# Side-chain recognition between a minibinder and a Bacteroidota transpeptidase-domain protein

The target is a murein L,D-transpeptidase catalytic domain-containing protein from Bacteroidota, and the sequence used here may represent just one domain of it.

Target sequence: MIASGAYNSKIAFFIDMRIKSGKNRFFVYDLENSTILDEGLVANGSGSETGIKGELKFSNEPNSKCTSLGRYAIGKSYRGIFGKAYVLKGLDQTNNNAIKRMIVLHSYSAVPENEQDYYIALSHGCPMVSEVFFKRLEKIIDNSKSNIILNIYY

Starting design, a helical minibinder of 91 residues: GVQDFKDVLENIFEVFGGNEESYKVLKELESAEDYEDLLEKLRRNVRNVTPGNAQFLFASLDWVLLIGYEEGNDELFDKASELFEELERRT

Structure prediction before any mutation:
């Protein structure tokens, strides 16, 4: 995928869902040097909560309110019901309903800037980040001539 | 096509509507024959927005915009975006 030239080959975004939501788990990676350039908090969908500590479930089903695992192409920015957001196009069978589900990358004021010992606000499936972290992501996305890959994994 | 939007319209209503003012908009949007007809129906409702139907209209426009992006339909994307911003100014 990266090798095709359709996507940014120098930077990718990763969300490690095995990390608790109160800890930095959204990573901006330098693919050439295998280093973390930036990190922040990100919410998961409320449907992904199983009630068992450290355990999440995932779904591509409409109305599941779950986070969907897989690779996303970060697309065009727009103004929507969540404010400024980036379209997320699911690239895998596990997340190919992203647009139909209104799964977009956006900020939400209730997502904290700094790590904490307890879980953060929940979404209906969108990866939601803090407002300050979102501004840093905006700079990277908007300066990229090609689409950046966001990989959500567990 | 326009049916892709109509297929999700009841779900949009359940989450963002659920009242009489929004139900009237729902029925009008369900009758849309194509994207041009859908945009005109949305435009009229944006001009006549009420406190009770505003959130349903915002959500409906957001979905049309995203479908336009998925289909590579720049006109649909741009027109839905313009109506969303107009709705913001009216509310």
């Amino acid at each position: 995928m990266i090798a095709s030239g359709a996507y940014n080959s120098k930077i990718a975004f990763f969300i490690d869902m095995r990390i608790k939501s109160g800890k930095n788990r959204f990573f901006v990676y330098d693919l050439e040097n295998s280093t973390i350039l930036d990190e922040g908090l990100v919410a998961n969908g409320s449907g992904s909560e199983t009630g068992i500590k450290g355990e999440l479930k995932f779904s591509n089903e409409p109305n599941s309110k779950c986070t969907s695992l897989g690779r996303y192409a970060i697309g065009k920015s727009y103004r929507g019901i969540f404010g400024k957001a980036y379209v997320l196009k699911g690239l895998d069978q596990t997340n190919n309903n992203a647009i139909k589900r209104m799964i977009v990358l956006h900020s939400y004021s209730a997502v904290p800037e700094n790590e904490q010992d307890y879980y953060i606000a929940l979404s209906h499936g969108c990866p939601m980040v803090s407002e300050v972290f979102f501004k840093r992501l905006e700079k990277i996305i908007d300066n990229s001539k090609s689409n950046i890959i966001l990989n959500i994994y567990y | 096509g326009v049916q892709d939007f109509k297929d999700v319209l009841e779900n949009i209503f359940e989450v963002f509507g659920g009242n009489e003012e929004s139900y009237k908009v729902l029925k009008e949007l369900e009758s849309a024959e194509d994207y041009e007809d859908l945009l005109e129906k949305l435009r009229r409702n944006v001009r006549n927005v009420t406190p009770g139907n505003a959130q349903f209209l915002f959500a409906s426009l957001d979905w049309v915009l995203l479908i336009g992006y998925e289909e590579g339909n720049d006109e649909l994307f741009d027109k839905a975006s313009e109506l969303f911003e107009e709705l913001e100014r009216r509310t």

The site on the target combines strand residues (Gly75 to Arg79, and Val87), helix residues (Ile99 and Lys100) and loops that include Asn63, Gly80, Ile81, Met102, Val104 and His124. All structures and outcomes here are computed: they reflect the predicted quality of the interface, with no experiment behind them.

Each round edits the best design so far. At first this is the starting design, which cannot be placed on the target with confidence.

## Helix 4 and its neighbours

Round 1 pairs W63Y with E88Q, and the variant is about level with the start in silico. Binder Tyr63, on helix 4, rests against target Met102, a common pairing of aromatic ring and thioether, while Gln88 on helix 5 finds no lasting partner. The start offers no reliable contacts for comparison. Neither edit is kept.

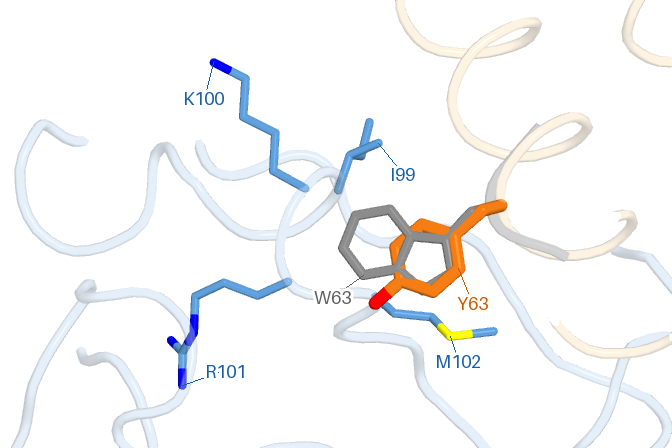
W63Y near target Ile99, Lys100 and Met102, with the old side chain in gray, the new one in orange and target residues in blue. Throughout, dashed lines are the polar contacts of just the one model drawn; the discussion ignores those that don't recur across predictions.

Round 2 makes L66M, which is disfavored by the calculation. A branched side chain on helix 4 becomes longer and more flexible. The binder's placement is uncertain before and after, so contacts cannot explain the decline, and Leu66 stays.

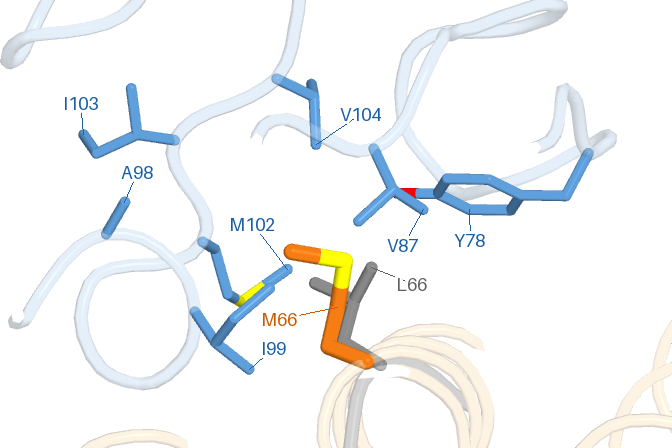
L66M among target Tyr78, Val87, Ile99, Met102 and Val104.

In round 3, A59V and E88F together leave the computed standing about the same. Both add nonpolar surface, but little of it reaches the target: binder Val59 only grazes target Ile81, and binder Phe88 makes no persistent contact. The pair is set aside.

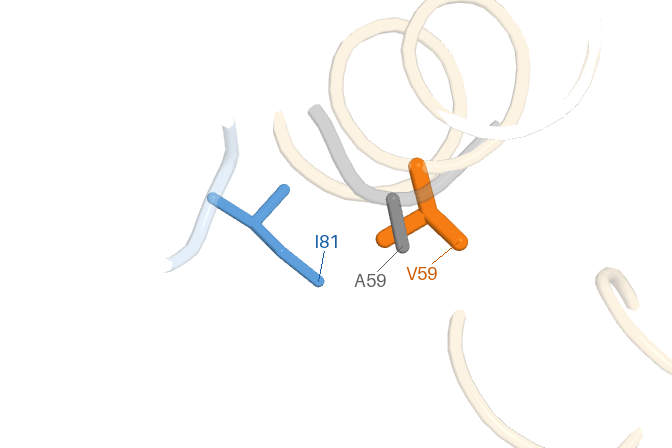
A59V beside target Ile81.

Round 4 introduces E70W, and the variant underperforms in silico. A bulky indole replaces a carboxylate on helix 4. No dependable binding geometry emerges to show why this fares worse, and the edit is dropped.

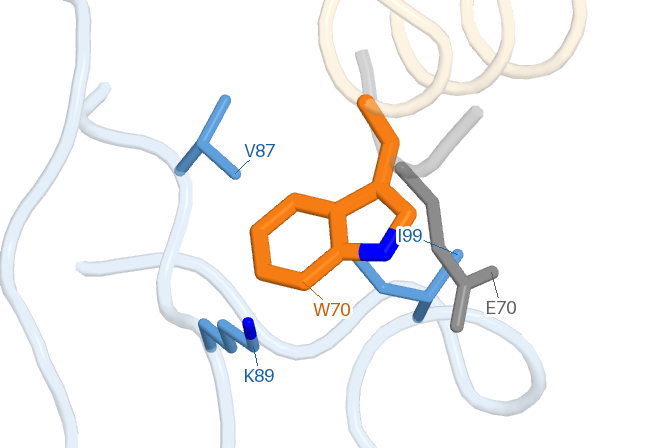
E70W with target Val87, Lys89 and Ile99.

Round 5 combines F16V and E70R, a pair disfavored by the calculation. One edit shrinks a hydrophobic side chain on helix 1, and the other reverses a charge on helix 4. The placement remains unresolved, and neither edit can be blamed alone. The start is still the best design so far.

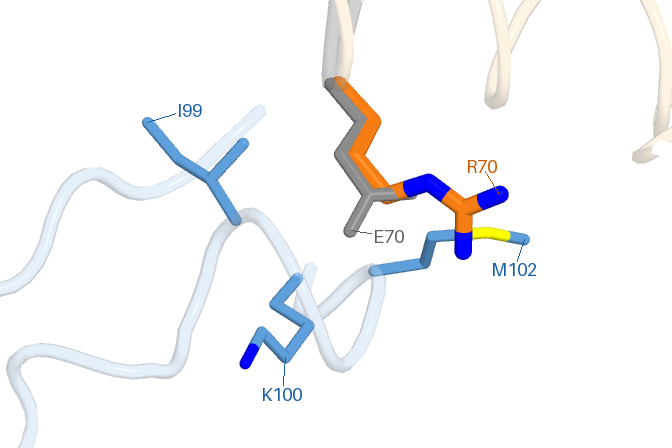
E70R near target Ile99, Lys100 and Met102, with the old binder laid onto the new pose.

Round 6 makes D62N, which outperforms the start in silico. The binder now has a well-defined position. Its Asn62, on helix 4, hydrogen bonds to target Tyr78 and to the backbone of Ile81, while packing against Tyr78, Ile81 and Met102.

An amide is about the size of a carboxylate but can donate hydrogen bonds and costs less to bury. That may help an unsettled binder seat itself on this largely nonpolar patch, although it need not matter equally in every sequence background. D62N is carried forward.

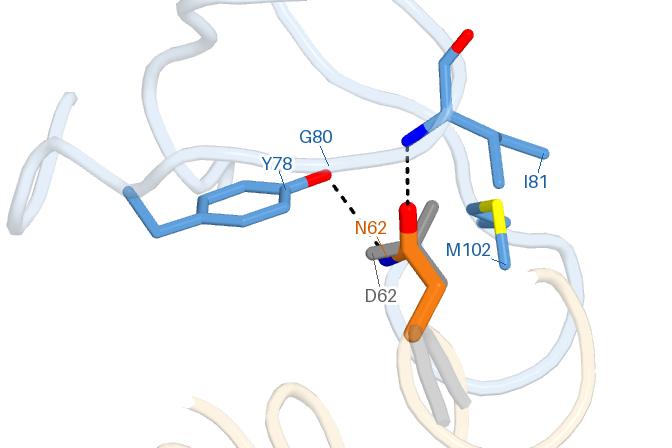
D62N with target Tyr78, Gly80, Ile81 and Met102.

## The target's Arg79 to Ile81 segment

In round 7, F84Y is strongly disfavored by the calculation. Binder Phe84, on helix 5, lies across target Arg79, Gly80 and Ile81, where glycine lets a ring come close to the backbone. With tyrosine, the complex is no longer reliably defined. The added hydroxyl plausibly lacks either room or a hydrogen-bonding partner, and Phe84 is retained.

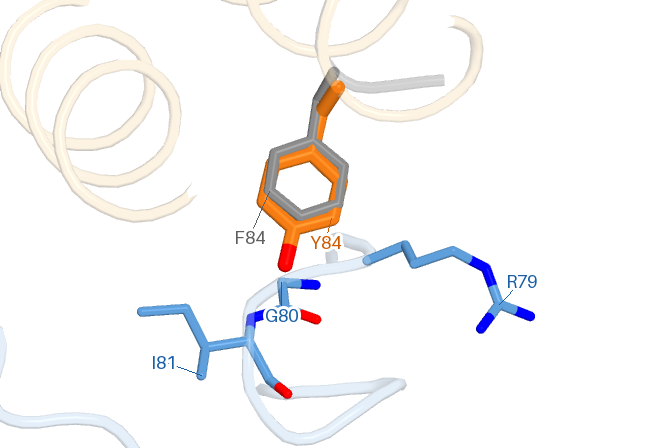
F84Y against target Arg79, Gly80 and Ile81.

Round 8 tries F84W, which underperforms in silico by a wide margin. The phenyl ring's packing on the same target segment again gives way to an uncertain placement. Taken with tyrosine, this suggests that aromaticity alone is insufficient and that a larger ring system bearing a polar group fits poorly. The edit is discarded.

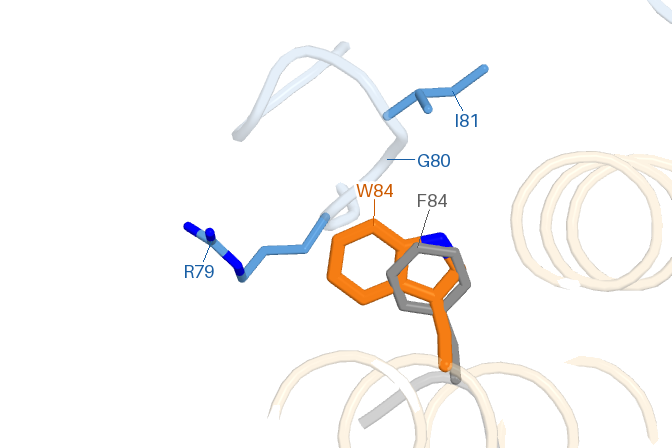
F84W against target Arg79, Gly80 and Ile81.

Round 9 joins F16I with E85I, and the result is disfavored by the calculation. Binder Phe16 packs against target Ile81 and binder Glu85 brushes target Arg79, whereas neither isoleucine holds a steady contact.

The effects spread to helix 4. Binder Asn62 loses its hydrogen bond to target Tyr78, and binder Trp63 trades a hydrogen bond to the backbone of target Lys100 for packing on that residue. Losing the reach of the phenyl ring may shift the interface, but the two edits cannot be separated. Neither is kept.

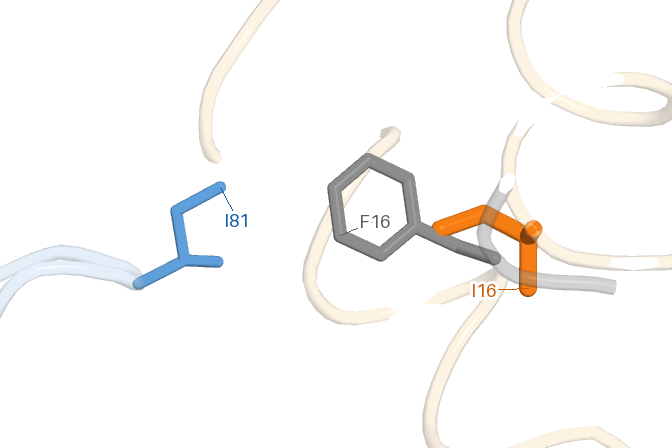
F16I beside target Ile81.

With E85Y, the round 10 variant greatly underperforms in silico. Binder Glu85 makes only glancing contact with target Arg79, yet replacing it leaves the binder without a reliable position. Lost charge complementarity or added bulk could contribute, but so light a contact does not explain so large a decline. Glu85 remains.

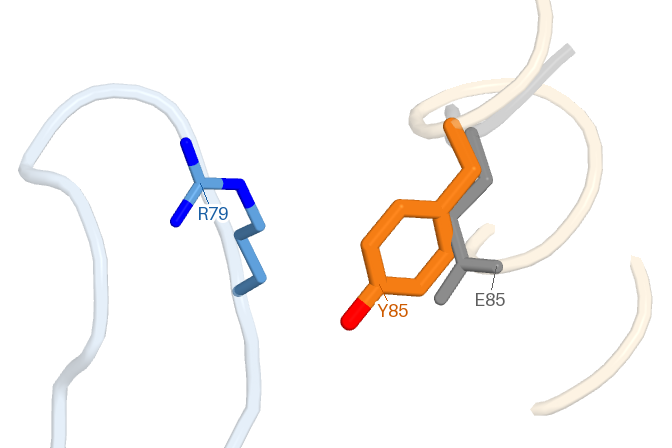
E85Y beside target Arg79.

Round 11 brings together V8E and F84H, and they are heavily disfavored by the calculation. Beforehand, binder Val8 just reaches target Lys100 and binder Phe84 covers target Arg79 to Ile81. Afterwards, no placement is trustworthy. A smaller, more polar ring could be a poor substitute for phenylalanine, though the new charge on helix 1 may share responsibility. Both edits are dropped.

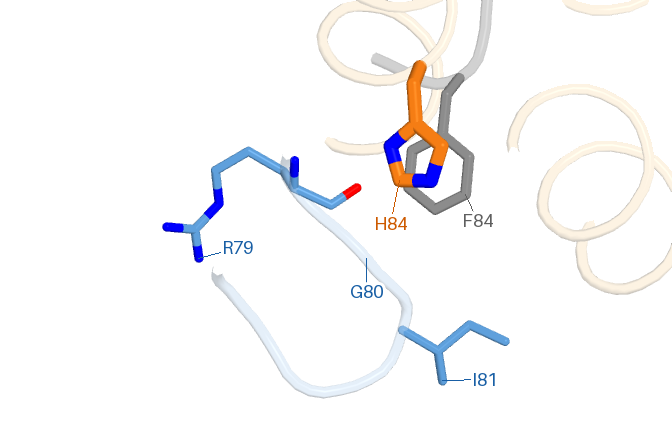
F84H with target Arg79, Gly80 and Ile81.

## Along the strand bearing target Tyr78

Round 12 makes L65I, and this variant is favored by the calculation. Leucine and isoleucine at this helix 4 position both pack against target Tyr78. The new contact appears a helical turn away, where binder Tyr69 now meets target Gly75. Moving the side-chain branch closer to the backbone may adjust how the helix lies along the strand. L65I joins D62N in the best design so far.

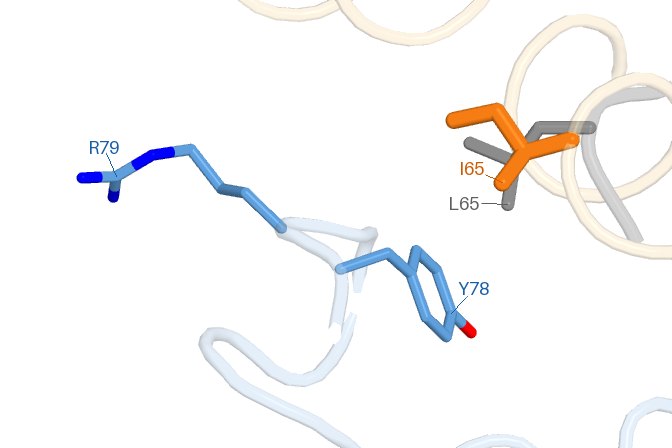
L65I with target Tyr78 and Arg79.

In round 13, D74G underperforms in silico. Neither aspartate nor glycine at this helix 5 position touches the target consistently, so the contacts offer no explanation. Glycine's flexibility may loosen the helix, or the lost negative charge may matter at a distance. Asp74 is kept.

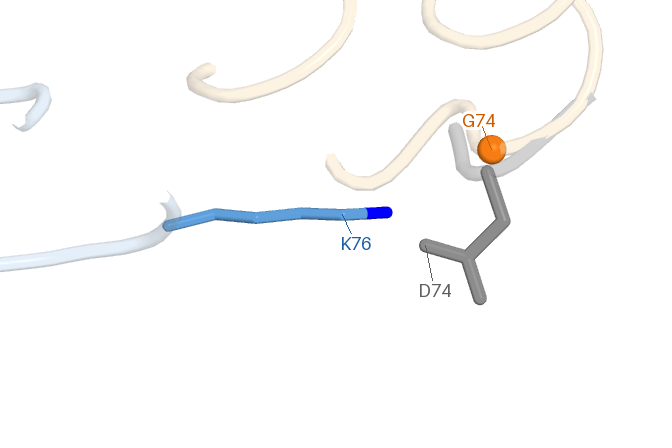
D74G with target Lys76.

## Around target Met102 and His124

Round 14 combines V15E with W63Q and far outperforms the best design so far in silico. On helix 1, Val15 has no stable partner, whereas Glu15 hydrogen bonds to target His124. On helix 4, Trp63 packs against target Lys100 and Met102 and hydrogen bonds to the Lys100 backbone. Gln63 keeps the Met102 contact and bonds instead to the backbone of target Ile99. Binder Phe16 also gains packing against Met102.

Glutamate supplies reach and a hydrogen-bond acceptor that valine lacks, and the slimmer glutamine may let the binder close around Met102. Their separate contributions are unknown, and both edits are carried forward.

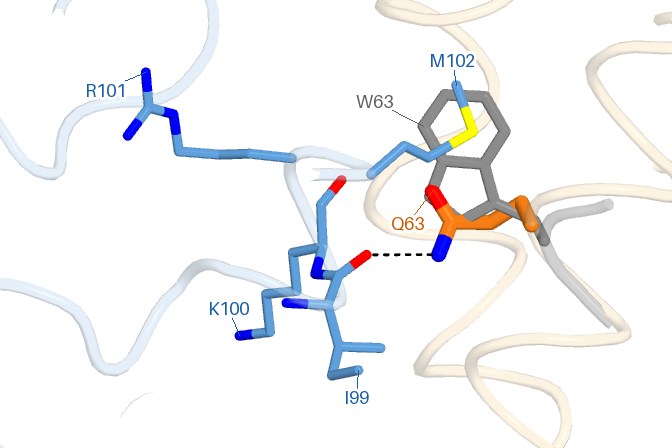
W63Q with target Ile99, Lys100, Arg101 and Met102.

## The surface around target Tyr78 and Val87

Round 15 tries F77W, which is roughly neutral in the calculation. Binder Phe77, on helix 5, lies against target Lys76 and Tyr78. Tryptophan preserves those contacts and extends to target Val87. The position seems to have room for a larger ring, but the extra contact brings no predicted advantage, so Phe77 stays.

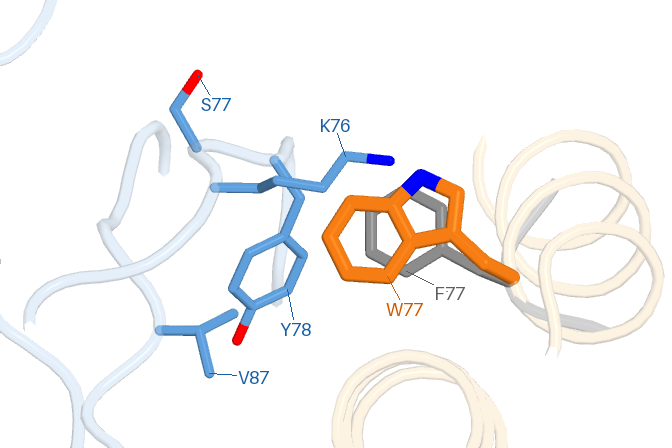
F77W with target Lys76, Ser77, Tyr78 and Val87.

Round 16 restores aspartate through N62D, and the variant performs about equally in silico. Like asparagine, binder Asp62 hydrogen bonds to target Tyr78 and the Ile81 backbone and packs against Tyr78, Ile81 and Met102. Elsewhere, binder Phe16 loses its contact with Met102.

This qualifies round 6. The amide helps in the starting sequence, but with L65I, V15E and W63Q present, the interface appears well enough supported to accept either residue. The best design so far retains Asn62.

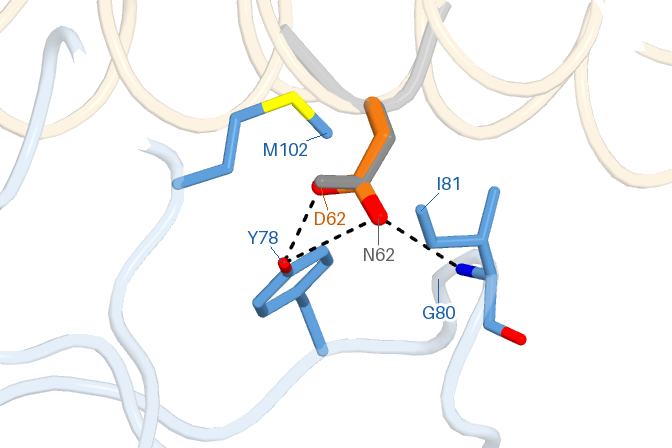
N62D with target Tyr78, Gly80, Ile81 and Met102.

In round 17, L66V is disfavored by the calculation. Binder Leu66 spans a hydrophobic patch made of target Tyr78, Val87, Ile99, Met102 and Val104. Valine, one carbon shorter, reaches only Tyr78 and Val87, which probably leaves the patch underfilled. Methionine also fares worse, in the starting sequence, so leucine's shape may matter as well as its length. The edit is not adopted.

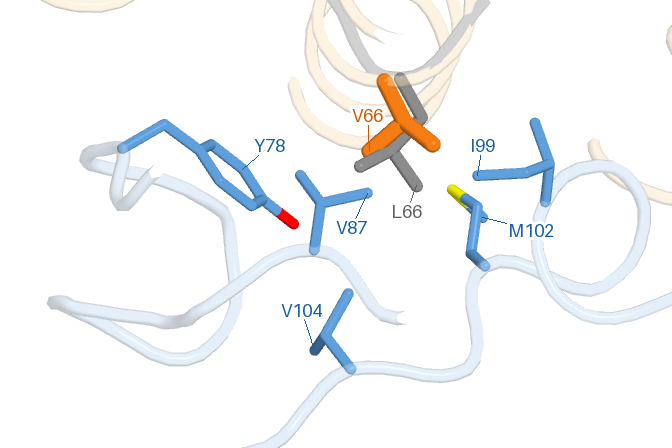
L66V among target Tyr78, Val87, Ile99, Met102 and Val104.

## The assembled interface

The best design overall is the round 14 variant, carrying V15E, D62N, W63Q and L65I. It far outperforms the start in silico, and its interface is predicted with confidence.

Final sequence: GVQDFKDVLENIFEEFGGNEESYKVLKELESAEDYEDLLEKLRRNVRNVTPGNAQFLFASLNQVILIGYEEGNDELFDKASELFEELERRT

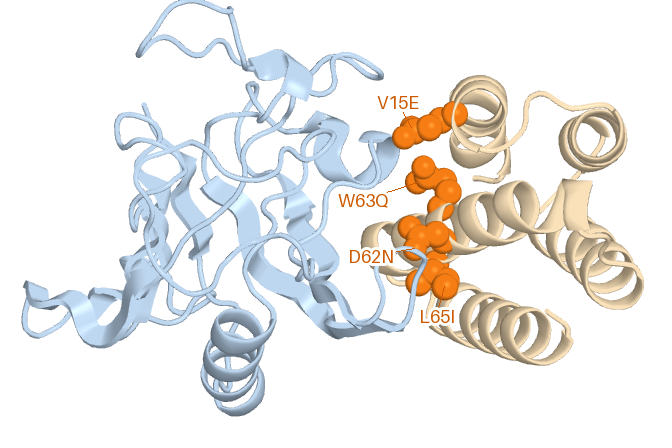
The whole final complex, with the target in pale blue, the binder in pale orange and the side chains that differ from the start as orange spheres.

The predictions favor a binder whose helix 4 covers the nonpolar surface around target Tyr78. Leucine at binder position 66 fills the central patch, and isoleucine is preferred to leucine at 65. Binder Tyr69 lies on target Gly75, Lys76 and Val87, and binder Glu70 rests against target Ile99. Beside this packing sit hydrogen-bonding side chains: asparagine at 62, or aspartate once the other retained edits are present, and glutamine at 63, which is favored jointly with glutamate at 15.

The flanking helices extend the modelled interface. On helix 1, Val8 packs against target Lys100, Asn11 and Glu15 hydrogen bond to target Asn63 and His124 respectively, and Phe16 covers target Ile81 and Met102. On helix 5, position 77 accepts phenylalanine or tryptophan, position 84 favors a plain phenyl ring, and Glu88 forms a salt bridge with target Arg79.

The predictions argue most strongly against tyrosine or tryptophan at binder position 84 and tyrosine at 85. They also disfavor valine or methionine at 66, glycine at 74 and, in the starting sequence, tryptophan at 70. Smaller aliphatic residues at 16 and histidine at 84 are suspect too, although they are tested only alongside other edits.